# Shaping a minibinder for an MmcQ/YjbR family DNA-binding protein

The target, an MmcQ/YjbR family protein: MKNRKEVIDYCMTFKDVYEDYPFHDENWTIMRCKDNKKIFACIFLRGDDIWVNIKASPEWIDFWRNAWSSVIPAYHMNKNHWNSLILNGVIPEQDIKRMIAESYDLVKPKGKQKSKRVTENR

The starting binder, 67 residues long: GVSQEALDVLIMLVIGEEDEDDEVSAEALRRIMDSVIRLIENGGEDMTDDELEALFNELVEEVKRAQ

Here is the predicted structure of the unmutated complex.
């Protein structure tokens, strides 16, 4: 996974998400959840590589930074919550997907998690 | 005008502040960014990443104090 389209296509597999361009800058794609408008991925070109900023839990943020040299603290954002993924071939696609999915899971609305009545209603 | 590098720094600062704190609206953060951009364009000075971050954060805190 190395280009903007591949990353956006994967992000769009999540429930109730959308692309946002709030800066009128085509370089910055902001992936948000529809229900709460929270950001789970920022996709931008820097130099020759696509970068993806994603949120990570306190449990995993340092694990990913130690696992891959192309996972670094997100500069100019909260380094305690955000990592930058440099999509230059170092990070395996499965780990890129895992980190994006983790970010989505952290950000998505929480108030619906325990609604068993919908699934049991047949 | 403003270099892409400076614009990218300001965008990251806006996104980061929006995520961290509800005290200043996303719209207000974008207005702060626009003010910094206009300062750069009118002054003709290139700011370092650290100077941009310091100025942005100072303006955010000023808005918070005014509320």
């Amino acid at each position: 996974m190395k280009n903007r389209k591949e990353v956006i296509d994967y992000c769009m597999t999540f429930k109730d998400v959308y692309e946002d361009y709030p800066f009128h800058d085509e370089n910055w794609t902001i992936m948000r959840c529809k229900d709460n408008k929270k950001i789970f991925a920022c996709i931008f070109l820097r130099g020759d590589d696509i970068w993806v900023n994603i949120k990570a839990s306190p449990e995993w943020i340092d694990f990913w930074r130690n696992a891959w040299s192309s996972v670094i603290p997100a500069y100019h954002m909260n380094k305690n919550h955000w990592n930058s993924l440099i999509l230059n071939g170092v990070i395996p696609e499965q780990d890129i997907k895992r980190m994006i999915a983790e970010s989505y899971d952290l950000v998505k609305p929480k108030g619906k998690q325990k609604s068993k009545r919908v699934t049991e209603n047949r | 005008g403003v270099s892409q590098e400076a614009l990218d720094v300001l965008i990251m600062l806006v996104i980061g502040e929006e995520d961290e704190d509800d005290e200043v609206s996303a719209e207000a953060l974008r207005r702060i960014m626009d003010s910094v951009i206009r300062l750069i364009e009118n002054g003709g000075e290139d700011m370092t990443d650290d100077e941009l971050e310091a100025l942005f954060n100072e303006l955010v805190e000023e808005v918070k104090r005014a509320q």

The binder's first helix lies across a hydrophobic patch formed by target F23, W28, I30, I39, C42 and M77, bordered by the target's polar D25, R32, K55, H76 and N78. Helices 2 and 3 add contacts to target loops.

All structures and effects here come from comparing computed models, not from measurements. Each variant is judged against the reference, the best design so far.

## 1. D8Q, I15R, R30Y, E53G

Binder D8 hydrogen-bonds to target W28, I15 sits in the hydrophobic patch, R30 rests on target F23, and E53 hydrogen-bonds to target H76. What is the likely effect of these substitutions?

Likely a large loss in binding, with no reliable placement of the binder. Burying a charge at position 15 is a plausible cause, though the other substitutions may contribute.

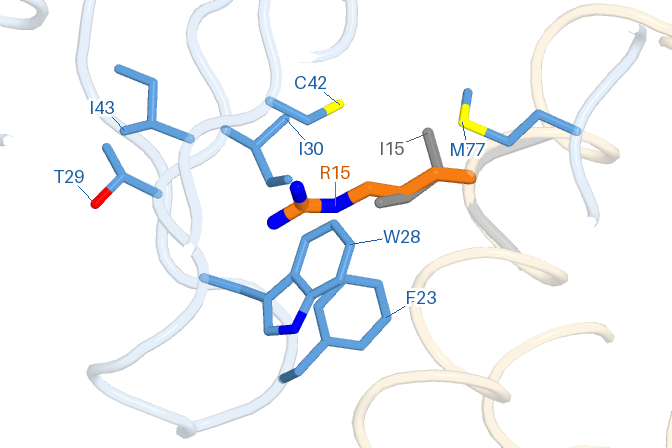
I15R laid onto the earlier pose near target F23, W28 and M77, with the old side chain gray, the new one orange and target residues blue. The close-ups each come from a single predicted structure, whose polar contacts are dashed; only those that persist from model to model count as bonds in the text.

## 2. R30V, E53M

Binder R30, on helix 2, meets target F23, while E53, on helix 3, hydrogen-bonds to target H76. If built, would a variant with both made nonpolar outbind the reference?

Most likely, yes, and it becomes the reference. V30 still meets target F23, while M53 has no lasting contact. Valine may suit the aromatic ring better than charged arginine, but neither substitution is tested alone.

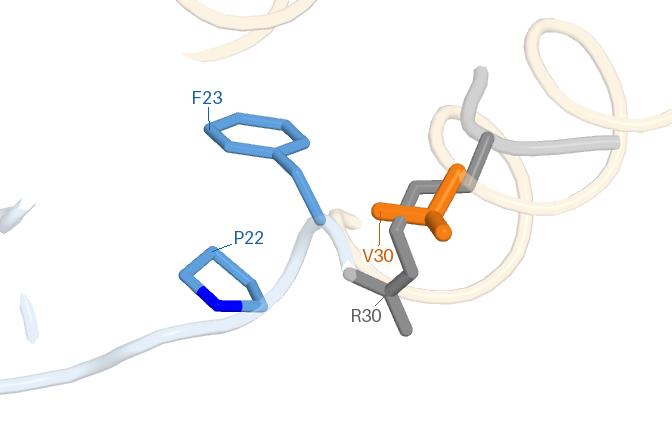
R30V beside target P22 and F23.

## 3. G16S

Binder G16, in helix 1, makes no consistent target contact. Is serine here bad news for binding?

No, predicted binding rises, and G16S is carried forward. S16 lies against target M77 and hydrogen-bonds to the backbone of target N78, while binder D19 settles against target K55. Serine probably helps by filling a small gap and giving the loop backbone a partner.

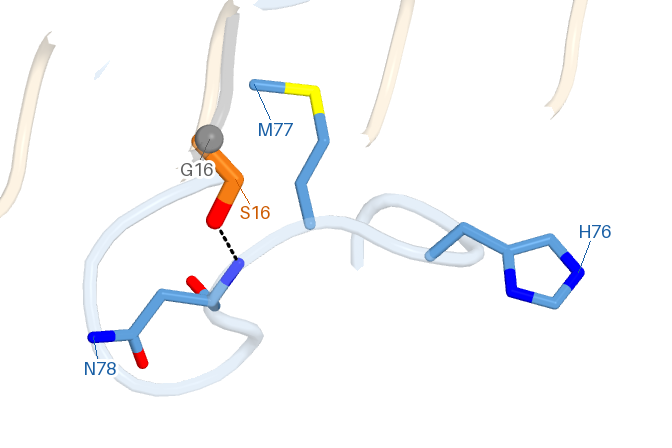
G16S beside target H76, M77 and N78.

## 4. I11Q, E18Q

Binder I11 nestles against target F23, D25 and W28, and E18 forms a salt bridge with target R32. Would you expect glutamines at both positions to destabilise the complex?

Yes, it is likely much less stable. Q11 adds a hydrogen bond to target W28 but leaves target D25, as do binder Q4 and L7. Q18 only grazes target R32. New hydrogen bonds, including others to target H76 and N80, apparently cannot replace a hydrophobic side chain and a charge pair.

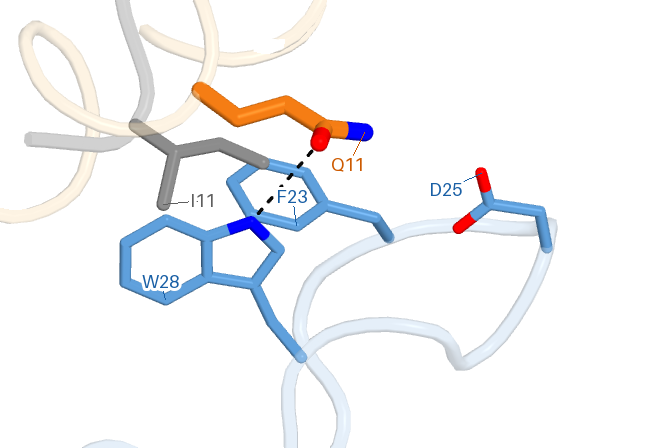
I11Q among target F23, D25 and W28.

## 5. M12Q, V14A

Binder M12 spans target W28, F44, H76 and M77, and V14 touches target F23. What are these substitutions likely to do?

Predicted binding falls sharply. Q12 retains only target W28 and M77, A14 still reaches target F23, and binder E20 loses its hydrogen bond to target N78. Both substitutions remove nonpolar surface, which may explain the fall.

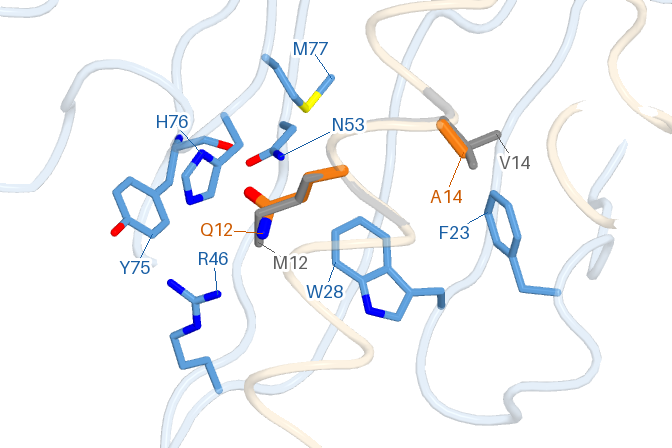
M12Q and V14A near target F23, W28, H76 and M77.

## 6. L7R, L13R, D34N, M53E

Binder L7 leans on target D25, binder L13 and M53 skim target H76, and D34 brushes target H24. Would this variant, once made, beat the reference?

Most likely it would, so it becomes the reference. R7 forms a salt bridge with target D25 and a hydrogen bond to the backbone of target F23. R13 lies along target H76 and bonds to its backbone, the restored E53 also bonds to that histidine, and N34 has no regular partner. Arginines plausibly suit these polar loops better than leucines, although no single substitution can take the credit.

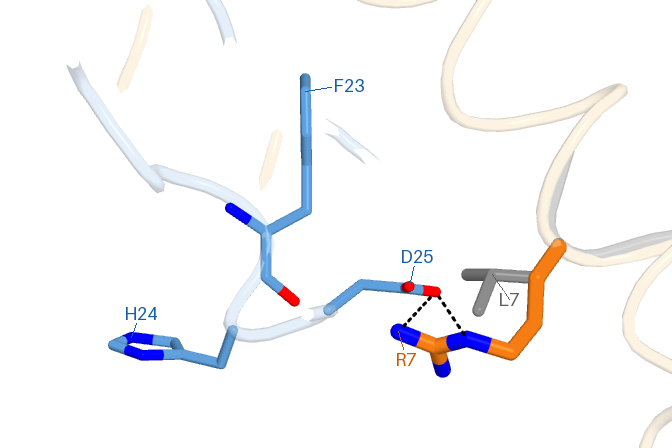
L7R beside target F23, H24 and D25.

## 7. I11L, S16E

Binder I11 contacts target F23, D25 and W28, while S16 engages target M77 and N78. Do leucine and glutamate spell trouble?

Yes, predicted binding suffers badly. L11 keeps the aromatic contacts but loses target D25, and binder R7 loses its salt bridge. E16 keeps serine's contacts and adds a hydrogen bond to target W82. Altered branching at 11 or a crowded charge at 16 could be responsible.

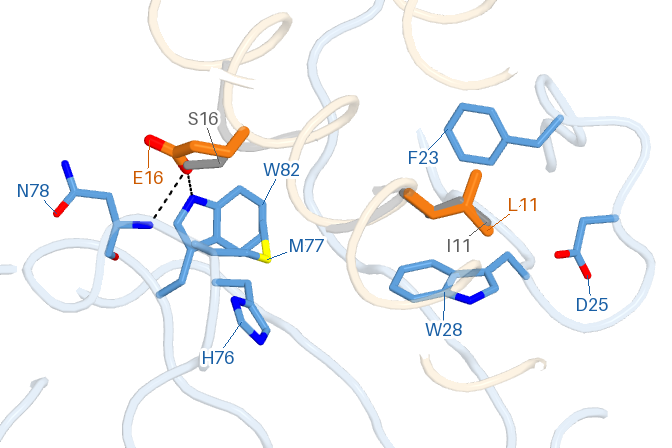
I11L and S16E near target F23, D25, W28, N78 and W82.

## 8. D8Q

Binder D8 rests against target W28 and hydrogen-bonds to it. Should we expect glutamine to destabilise the complex?

Yes, the complex is likely destabilised. Q8 touches target W28 and R46 without that hydrogen bond, and binder Q4 and I11 lose hold of target D25. The shorter aspartate seems better placed to accept a bond from the tryptophan.

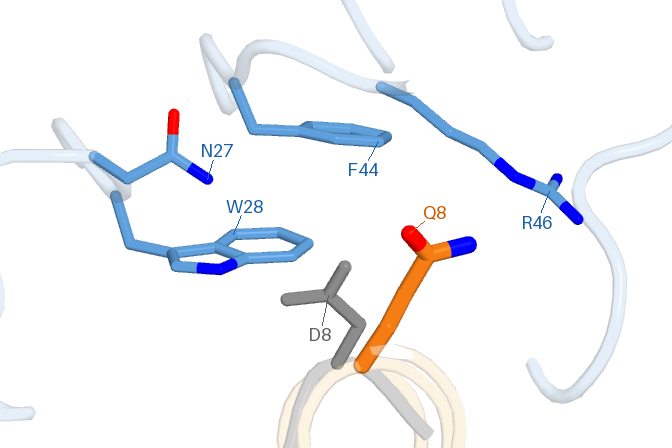
D8Q near target W28, F44 and R46.

## 9. I11N

Binder I11 fits against target F23, D25 and W28. What is the likely effect of asparagine here?

Likely a loss in binding. N11 still touches both rings, but its contact with target D25 disappears, along with binder R7's salt bridge. This lone substitution suggests that isoleucine both covers the rings and supports the neighbouring charge pair.

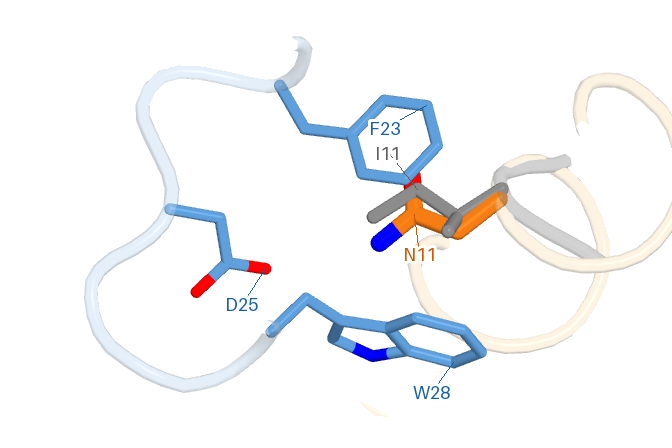
I11N among target F23, D25 and W28.

## 10. Q4S, I11P, M12L, E18G

Binder Q4 hydrogen-bonds to target D25, binder I11 and M12 both touch target W28, and E18 pairs with target R32. If built, would this variant outbind the reference?

Probably not; it would fall far short. No trustworthy bound arrangement emerges. Proline and glycine both tend to disrupt helices, so helix 1 itself may be compromised.

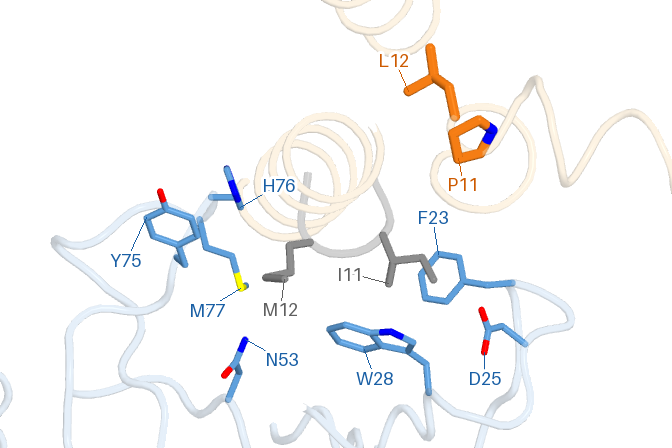
M12L and I11P laid onto the earlier pose near target F23, W28, H76 and M77.

## 11. R7K, V30F

Binder R7 holds target D25 and the backbone of target F23, whose surface binder V30 also touches. Are lysine and phenylalanine bad news?

Yes, binding is predicted to suffer. K7 scarcely reaches target D25 and lacks the backbone bond, F30 still meets target F23, and binder I15 loses target W82. Lysine may be unable to bridge partners as arginine's forked tip does, though the bulk of F30 could also matter.

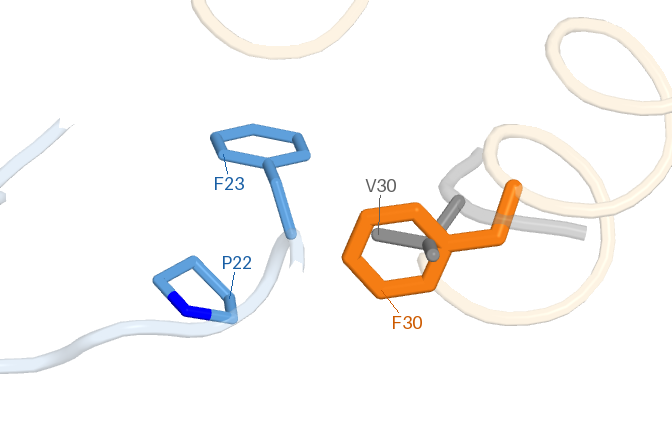
V30F beside target P22 and F23.

## 12. D8Y, V14A

Binder D8 hydrogen-bonds to target W28, and V14 lies against target F23. Would you expect these substitutions to loosen the complex?

Yes, stability likely drops. Y8 spreads over target W28, F44, R46 and H76 and hydrogen-bonds to the arginine, which also pairs with binder E5. A14 keeps its contact. However, the bond to target W28 goes, as do binder I15's contact with that ring and Q4's bond to target D25. The broader footprint may come at the expense of the central fit.

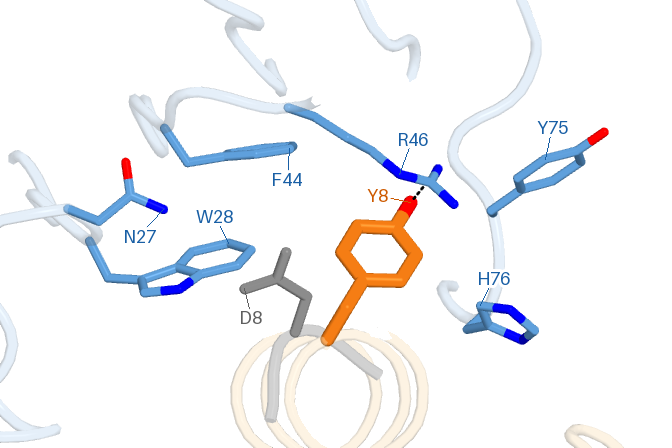
D8Y among target W28, F44, R46 and H76.

## 13. V9A

Binder V9 sits against target H76. What is trimming it to alanine likely to do?

It likely weakens binding. A9 still touches the histidine, but binder Q4 and I11 lose their contacts with target D25. Valine's bulk may help seat the helix.

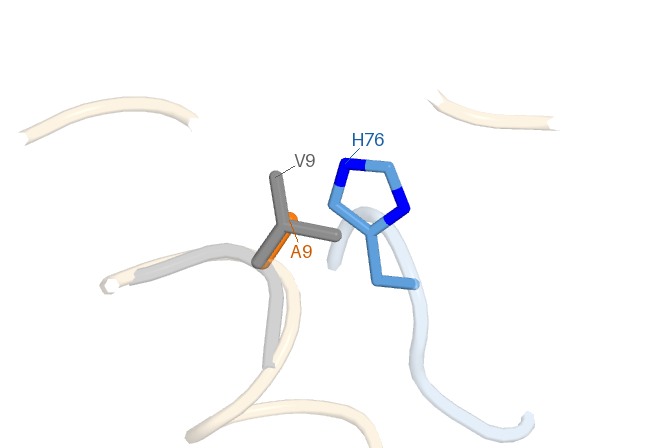
V9A beside target H76.

## 14. M12S

Binder M12 lies among target W28, H76 and M77. Would a serine variant, if made, beat the reference?

Probably not; it would fall short. S12 reaches only target H76. As the variant containing M12Q also suggests, this space seems to suit a long nonpolar side chain.

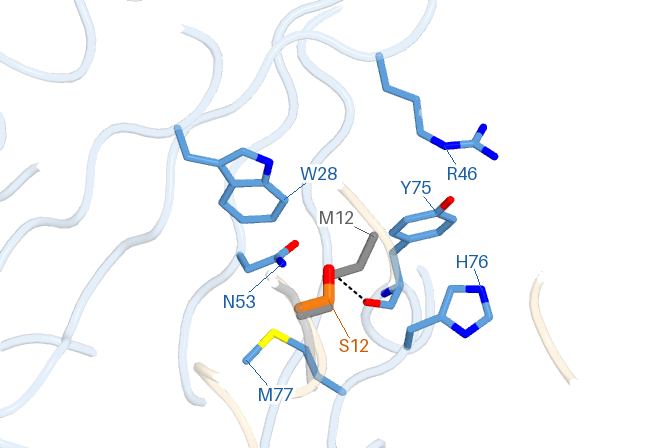
M12S near target W28, H76 and M77.

## 15. V9Q, I15F, E18Y, D19F

Binder V9 touches target H76, I15 fills the hydrophobic patch, and binder E18 and D19 pair with target R32 and K55, respectively. Is this combination bad news for binding?

Yes, predicted binding suffers greatly, and the binder's position becomes uncertain. Aromatic rings cannot preserve the salt bridges, and phenylalanine may overfill the space at 15.

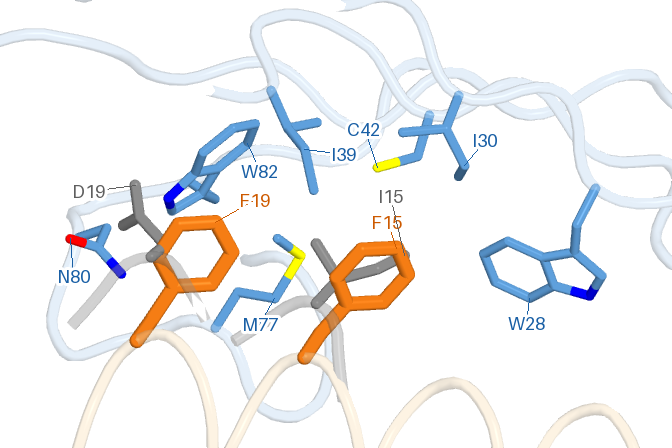
I15F and D19F near target W28, I30, I39, M77 and W82.

## 16. Q4D, R7H, E20L, D49Y

Binder Q4 and R7 hold target D25, E20 hydrogen-bonds to target N78, and D49 grazes target H76. Should replacing them destabilise the complex?

Yes, it is likely severely destabilised, with no dependable pose to inspect. D4 may repel target D25, mostly neutral histidine is a poor stand-in for arginine, and leucine's side chain cannot hydrogen-bond.

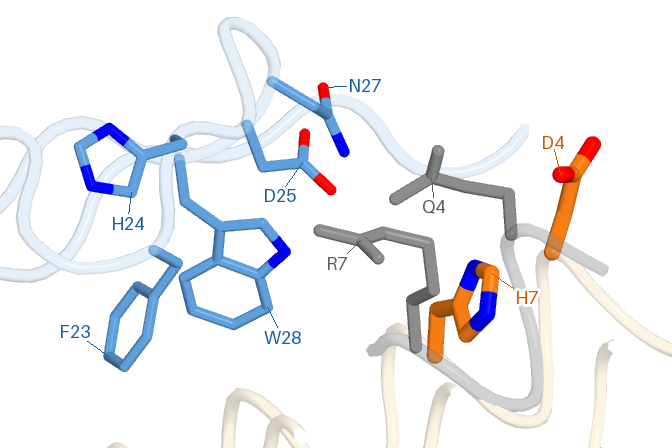
Q4D and R7H laid onto the earlier pose near target F23, H24 and D25.

## 17. Q4E, I11K, R13L, S16M

Binder Q4 and I11 contact target D25, with I11 also covering target F23 and W28. Binder R13 and S16 bond to the target backbone at H76 and N78. What is the likely effect of changing them together?

Likely a large loss in binding. K11 forms a salt bridge with target D25, but binder R7 loses its own and E4 disengages. L13 only brushes target H76, and M16 keeps just target M77. Exchanging one salt bridge for another probably cannot offset the missing hydrogen bonds.

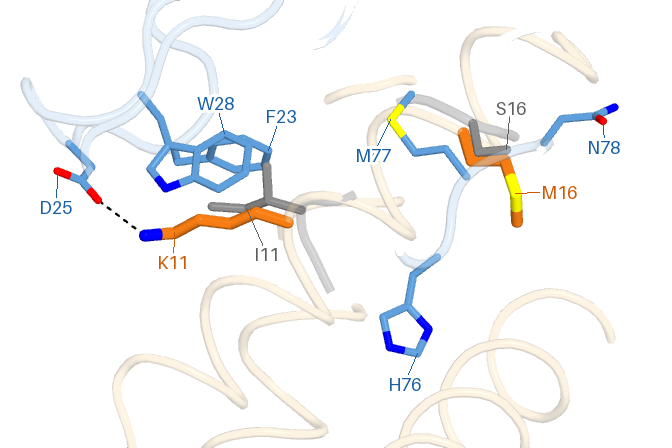
I11K and S16M near target F23, D25, W28, M77 and N78.

## Which design comes out best?

Variant 6 does, with predicted binding far better than the start. It carries L7R, L13R, G16S, R30V and D34N, with position 53 back to glutamate.

Its sequence: GVSQEARDVLIMRVISEEDEDDEVSAEALVRIMNSVIRLIENGGEDMTDDELEALFNELVEEVKRAQ

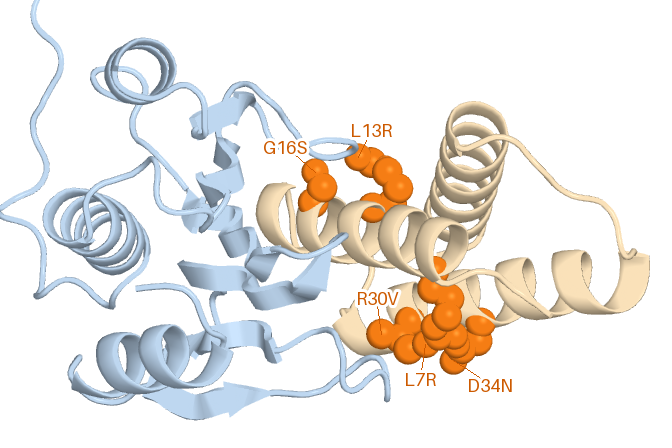
The final complex, with the target pale blue, the binder pale orange and side chains that differ from the start as orange spheres.

## What does this target want from a binder?

The predictions favor a helix with a hydrophobic centre: isoleucines at 11 and 15 against target F23 and W28, methionine at 12 reaching target M77, and valine at 9 beside target H76. Binder V14, V30 and M33 complete the cover of target F23.

Around that centre they favor matched polar partners: D8 for target W28, Q4 and R7 for target D25, R13 and a small S16 for the target's loop backbone, and acids at 18 and 19 for target R32 and K55. Single substitutions support the choices at 8, 9, 11, 12 and 16; the rest are inferred from contacts and combined changes.

The predictions argue against polar or smaller residues in the centre, helix breakers in helix 1, and bulky replacements that add contacts while sacrificing existing hydrogen bonds or salt bridges.